Recognition of a DUF4142 Domain by a Nanobody

A tryptophan, set in a helix, marks one end of a largely helical site on a DUF4142 domain-containing protein. The site mixes nonpolar side chains with polar and acidic ones, and the binder is a nanobody. All structures here are computed, as is every verdict on whether a change strengthens, weakens or maintains binding.

Target sequence: MNRFAPLLLATSLGLLAACHSGMSNRDYLHENVASWNGTVSMVEQWTNGPNGESFHASLQDGKSMQQHRFGLKNAHKEIADRLVFVQQFTHGKDADALHQNLLDSLKSTEHMFAVMEQLAALPDGYSEEQVTPLLQTLDEAVTRMDEDMQTLSDAQDAFAKAHRIHLQTTG

Starting nanobody: EVKLVESGGGLVQPGGSLRLSCAASGSVIPLYSMGWYRQTPGKQRDLVADISISDRTNYGDSVKGRFTISRDNTKNTVYLQMNSLKPEDTAVYYCYGRIFGAEPYWGQGTQVTVSS

Folding the sequences together gives this model.
Amino acid sequence: MNRFAPLLLATSLGLLAACHSGMSNRDYLHENVASWNGTVSMVEQWTNGPNGESFHASLQDGKSMQQHRFGLKNAHKEIADRLVFVQQFTHGKDADALHQNLLDSLKSTEHMFAVMEQLAALPDGYSEEQVTPLLQTLDEAVTRMDEDMQTLSDAQDAFAKAHRIHLQTTG
Amino acid sequence: EVKLVESGGGLVQPGGSLRLSCAASGSVIPLYSMGWYRQTPGKQRDLVADISISDRTNYGDSVKGRFTISRDNTKNTVYLQMNSLKPEDTAVYYCYGRIFGAEPYWGQGTQVTVSS
């Protein structure tokens, strides 16, 4: 359940309102992590999961790339919408860098899906000359996304430790 | 069906050089990444080097500075220049390659032996 209920209760404390505008460090970190974990799940479906396997098979066969257009368009739109949603998060000064890291990770993920969508527009029988520049662009996009993911993961852990916030671990 | 064929292995003296090649066939597209792992008996395969379709490289710590990986996308071929070879470089060297996100394809391996 989203915990972004109206923050109007904080306005009754004028001193706090003047110095503090946003979610607590604990609440922000939880929303930051939740927003990113949902994104990772979608990325994994298109890189390591059944969608990714089907996408790779089409690339290998040189045909049927266009069957992936709808799914990739939806994935691209979902990340773009998440980016808009996350941009509206309010946070304290201590979370400035962590917030920027989340935004950067979402932007690089959006770009990766945009490039995959371009690959899905290739006509059957595309040539090596048509596909290779797009694959090189995809490689660069995935590399940037992986770097941003690592930076964000490290920043989340450091923020949790600095503020004594428990992160729920996976498995 | 993608197939990887290695060449260039053999016996060399310490301090010598070898150049390994690996050609991929059966793919309409250049492989997204290509590289080399090596394995000694009883151990897991260790990364030697890999290179992306954009020529981004990654090296294992023990070979950095001595080995150089490169690729020719038009031939779908990866090369490993191995200089300043040491006895501990003795292993079976496996070429690998992959399409974006898929499981790797592996070559059959080529023996490199560094000994006096």

Numbering is sequential along each chain, with no antibody scheme applied. The nanobody begins with CDR1 between the target's Gln60 and Asp139, CDR2 around Asp139, and CDR3 near His56. Each trial is compared with the current lead, initially this design.

The first trial, R56Y/G101S, scores below the lead. In CDR2, Arg56 had hydrogen-bonded to the target's Thr143, while Gly101 in CDR3 only grazed Thr47, Asn48 and His56. The variant cannot be placed reliably. Removing a positive charge beside the target's Asp139 and Glu140 may be costly, but neither substitution is tested alone.

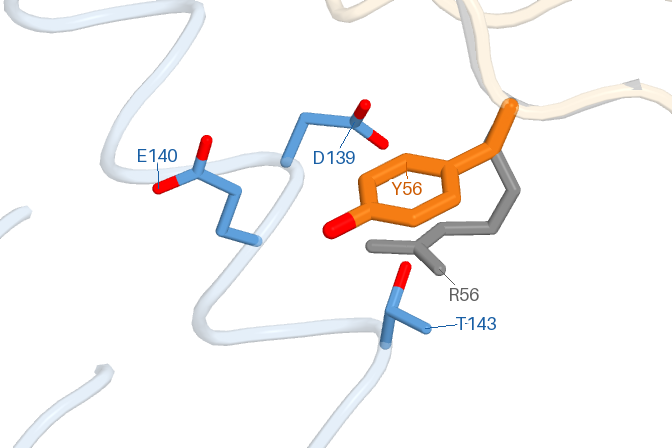
R56Y laid onto the earlier pose near Asp139, Glu140 and Thr143, with the old side chain gray, the new one orange and target residues blue. Only one of the repeated predictions is pictured each time, with dashes for its possible hydrogen bonds; a bond that most other predictions lack is treated as absent in the text.

With I99P/G101Y in CDR3, predicted binding is essentially unchanged, and the lead stays. Proline keeps the contact that Ile99 made with the target's Gln60 but gives up His56. Tyr101 rests against Thr47, and the binder's Phe100 loses touch with Val142. These gains and losses may cancel.

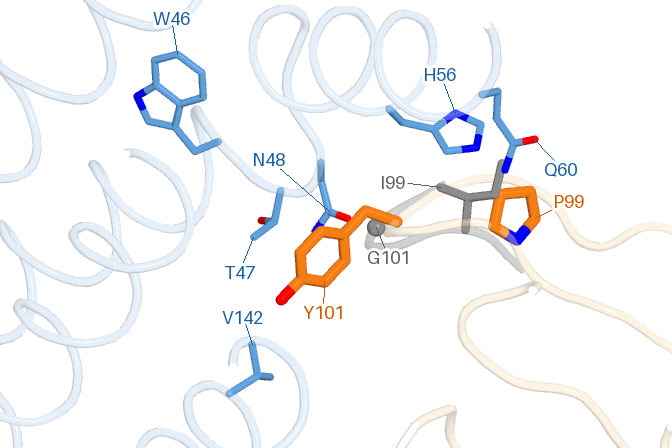
I99P/G101Y with target residues Thr47, His56, Gln60 and Val142.

S54D is predicted to destabilize the complex. Ser54 in CDR2 had hydrogen-bonded to the target's Asp139 and to the backbone of Gln136. No dependable pose emerges for the variant, plausibly because aspartate replaces a hydroxyl donor and brings negative charge to an acidic surface.

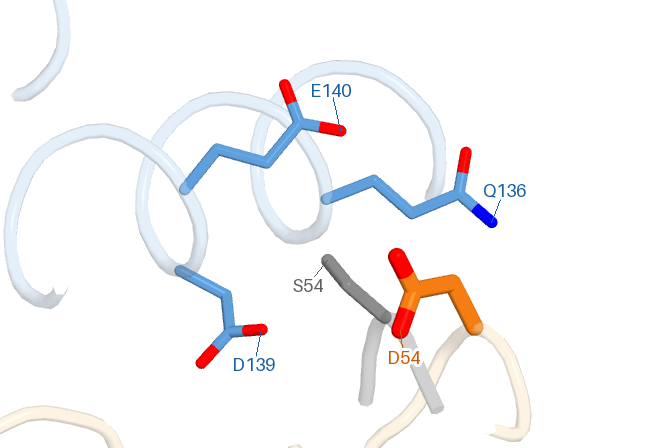
S54D beside the target's Gln136, Asp139 and Glu140.

P30G is expected to reduce affinity. The proline ring in CDR1 had lain against the target's Glu128 and Thr132, and with glycine the pose becomes uncertain. The loop probably loses both a contact surface and a restraint on its backbone.

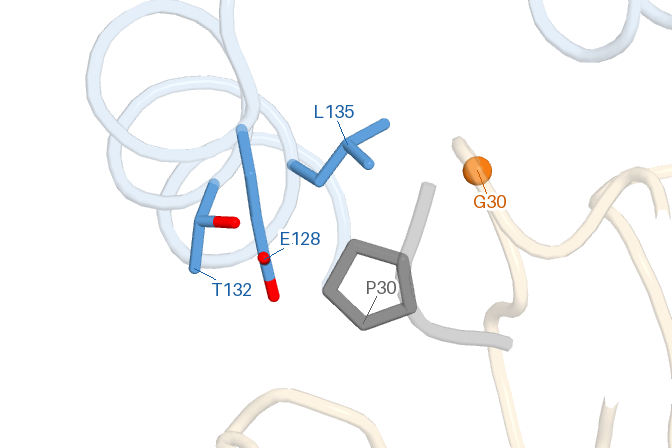
P30G laid onto the earlier pose near the target's Glu128, Thr132 and Leu135.

F100W scores far above the lead and replaces it. At this CDR3 position, phenylalanine sat among the target's Thr47, His56, Met116, Leu138 and Val142, its backbone hydrogen-bonded to His56. Tryptophan keeps all of this, reaches Gly52 and Phe55, and adds a hydrogen bond to the backbone of Trp46. The indole seems to fill a mostly nonpolar pocket more completely while offering an NH donor that phenylalanine lacks. Elsewhere in the binder, Tyr105 gains a hydrogen bond to His56 and Val28 leaves Gln60.

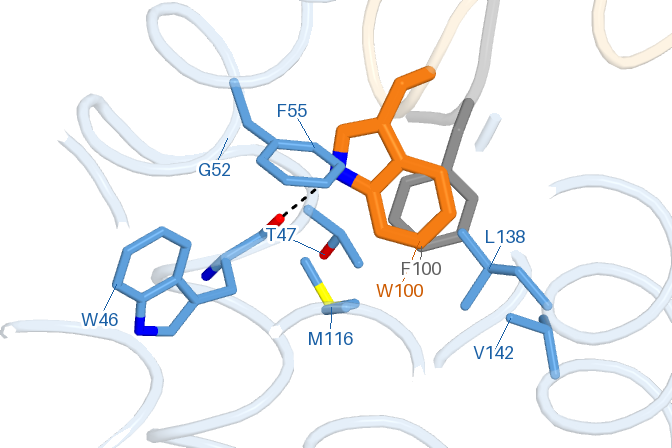
F100W among the target's Trp46, Gly52, Phe55, Met116, Leu138 and Val142.

The modelled interface improves with Y32F/I99S, and both substitutions are carried forward. In CDR1, Phe32 keeps the tyrosine's contacts with the target's Leu138 and Asp139 and adds Leu135, suggesting that the hydroxyl is dispensable. Ser99 trades nonpolar contact with His56, Leu59 and Gln60 for hydrogen bonds to His56 and Gln60. The binder's Gly26 and Val28 lose backbone hydrogen bonds to Gln60. Which substitution supplies the net gain is unresolved.

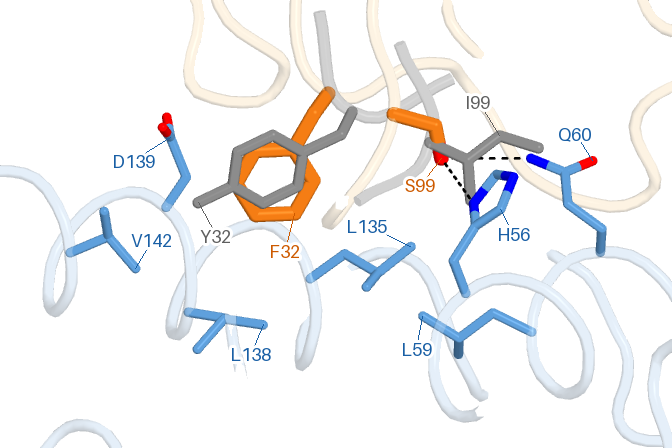
Y32F/I99S with target residues His56, Gln60, Leu135, Leu138 and Asp139.

S54G/A102R is expected to reduce affinity sharply. Glycine removes the Ser54 hydroxyl from the target's Gln136 and Asp139, and a long, charged arginine replaces the small alanine that touched His56. Lost hydrogen bonds or crowding in CDR3 could be responsible, though the model settles on no credible arrangement.

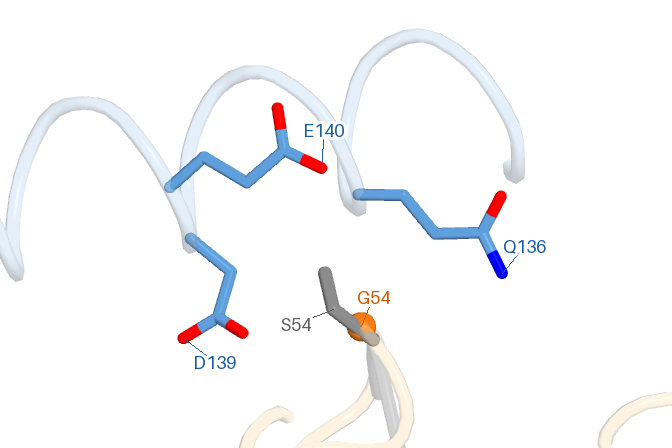
S54G near the target's Gln136, Asp139 and Glu140.

I53W/Y105N falls far below the lead. Ile53 in CDR2 had fitted against the target's Leu135, Gln136 and Asp139, and Tyr105 had hydrogen-bonded to His56. The variant's placement is unreliable. An indole may be too bulky against this helix, and asparagine may be too short to reach the histidine.

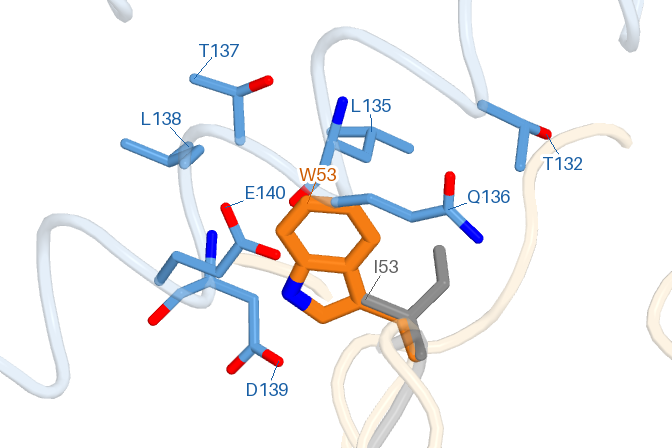
I53W laid onto the earlier pose along the target's Thr132, Leu135, Gln136 and Asp139.

S54L/W100V is predicted to destabilize the complex severely. Leucine cannot reproduce the serine's side-chain hydrogen bonding, and valine can neither fill the tryptophan's pocket nor donate to the backbone of the target's Trp46. No trustworthy pose remains from which to apportion the loss.

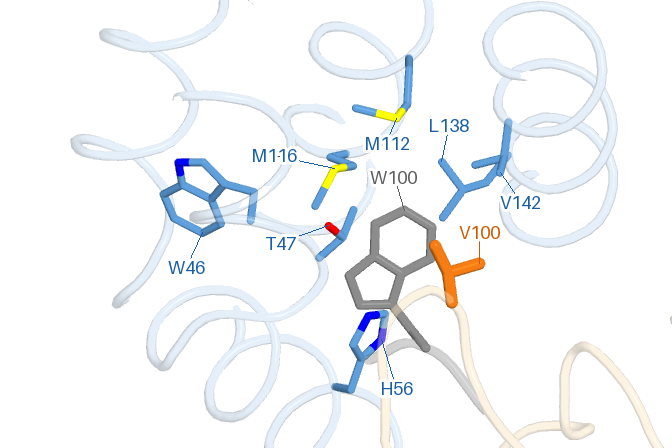
W100V among the target's Trp46, Thr47, His56, Met116, Leu138 and Val142.

The score also drops steeply with V28Q/P30N. In CDR1, Val28 had touched the target's Gln60, and Pro30 its Glu128. The variant has no well-defined pose. As with glycine, replacing the proline may loosen the loop, although the glutamine could contribute.

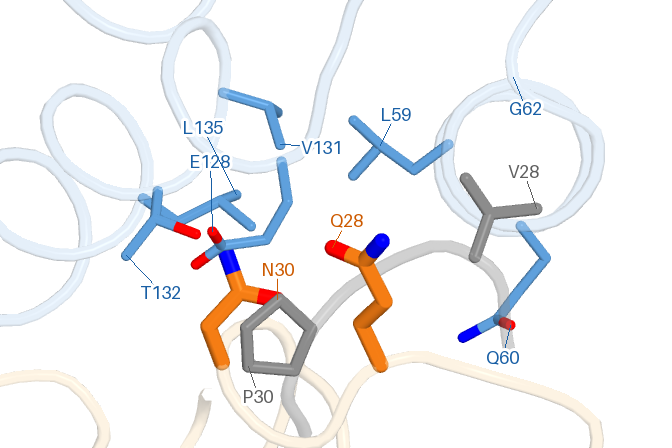
V28Q/P30N laid onto the earlier pose near the target's Gln60, Glu128 and Thr132.

I29T/S99I is predicted to stabilize the complex and becomes the current lead. In CDR1, Ile29 had touched the target's Leu59, Val131 and Leu135. Threonine lets go of Leu135 but keeps the others, adding hydrogen bonds to Tyr126 and the backbone of Leu59. A branched side chain with a hydroxyl appears to suit this partly polar niche. The restored Ile99 again lies against His56, Leu59 and Gln60, while the binder's Val2, Gly26 and Ser27 also engage Gln60. Position 99 has now changed in both directions within successful pairs, which suggests, without proving, that Phe32 and Thr29 drive the gains.

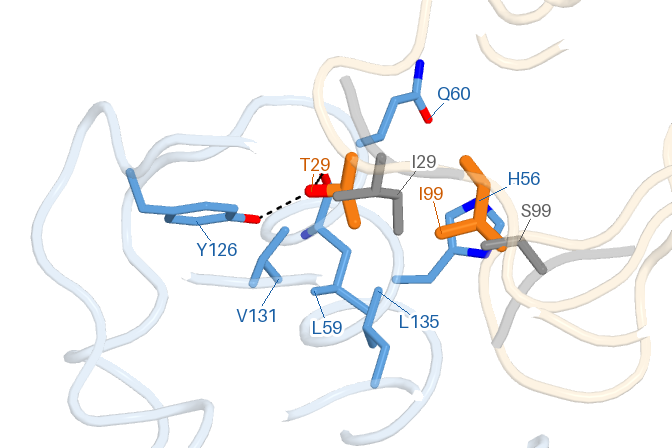
I29T/S99I with target residues His56, Leu59, Gln60, Tyr126 and Val131.

V28R scores level with the lead and is not kept. Arginine preserves the valine's backbone hydrogen bond with the target's Gln60 and its contacts with Asp61 and Gly62. It also leans on Gln60, which the binder's Ser27 releases. The backbone may matter more here than the side chain.

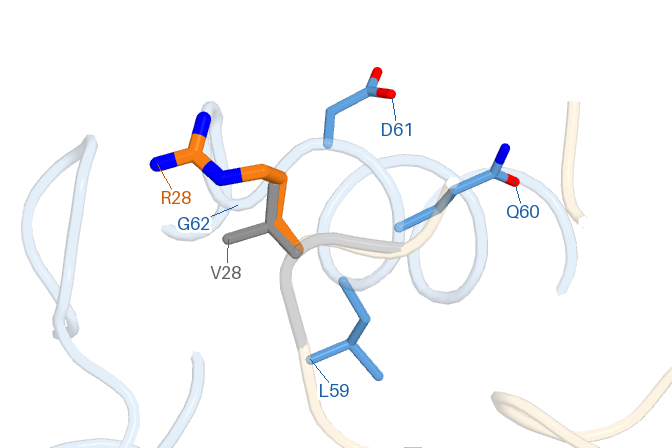
V28R beside the target's Gln60, Asp61 and Gly62.

With S52P/I53L, the modelled interface deteriorates greatly. Pro52 still touches the target's Asp139 but cannot make the serine's hydrogen bond. Leu53 retains Leu135 and Gln136 while losing Thr132 and Asp139. The binder's Ser54 exchanges its bond to the Gln136 backbone for one from its own backbone to Asp139. Together, the substitutions seem to disturb the fit of CDR2.

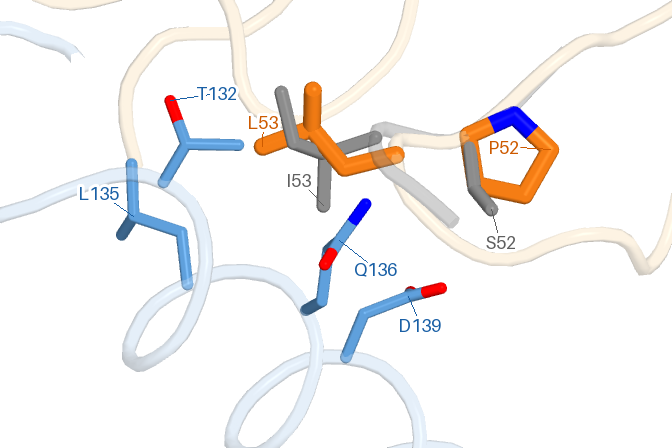
S52P/I53L against the target's Thr132, Leu135, Gln136 and Asp139.

G26L/I53M is expected to reduce affinity substantially. Gly26 had made a backbone hydrogen bond to the target's Gln60, whereas leucine finds no lasting partner. The binder's Val2, Ser27 and Val28 also lose interactions with Gln60, and Val28 shifts toward Tyr126, Ser127 and Glu128. Met53 loses Thr132, and its backbone bond moves from Gln136 to Asp139. Either loop could account for the decline.

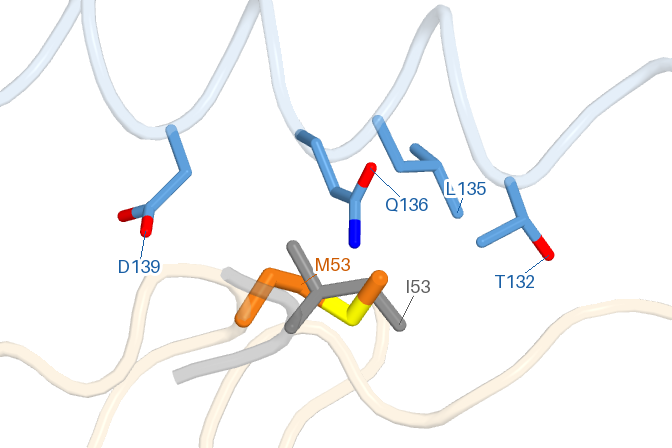
I53M with target residues Thr132, Leu135, Gln136 and Asp139.

S27Y/I53V leaves predicted affinity about the same and is not adopted. Tyr27 touches the target's Gln60 as serine did. Val53 loses Thr132 but keeps the isoleucine's other contacts and its backbone bond to Gln136, perhaps because it shares the branched β-carbon. The binder's Pro30 gains Leu135, while Gly26 and Val28 lose their bonds to Gln60, so those bonds appear not to be essential.

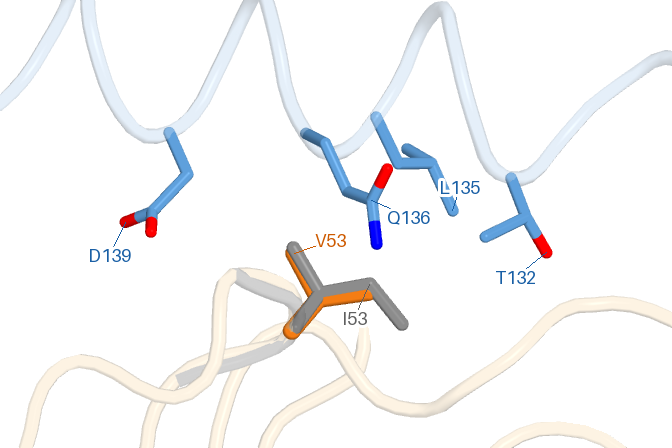
I53V against the target's Thr132, Leu135, Gln136 and Asp139.

The best design overall carries I29T/Y32F/F100W, with position 99 back to isoleucine. It scores far above the start, and its interface is predicted with confidence.

Final nanobody: EVKLVESGGGLVQPGGSLRLSCAASGSVTPLFSMGWYRQTPGKQRDLVADISISDRTNYGDSVKGRFTISRDNTKNTVYLQMNSLKPEDTAVYYCYGRIWGAEPYWGQGTQVTVSS

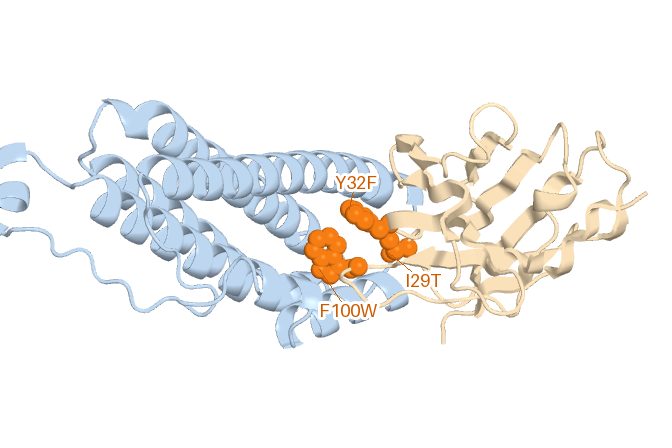
The final complex, with the target pale blue, the binder pale orange and side chains that differ from the start as orange spheres.

Against this target, the predictions most clearly favor tryptophan at binder position 100, filling the pocket lined by Phe55, Met116, Leu138 and Val142 and bonding to the Trp46 backbone. Paired changes support threonine at 29, between the target's Leu59 and Tyr126, and phenylalanine at 32, against Leu138. Proline is preferred at 30. Around the target's Asp139, the favored CDR2 has serines at 52 and 54 as hydrogen-bond donors, a β-branched residue at 53, and Arg56, which forms a salt bridge with that aspartate in the final model. Positions 27, 28 and 99 appear more tolerant. The predictions argue against negative charge at 54 and glycine at 30 and, less certainly because the evidence comes from pairs, against a small residue at 100, proline at 52, or added bulk at 26, 53 and 102.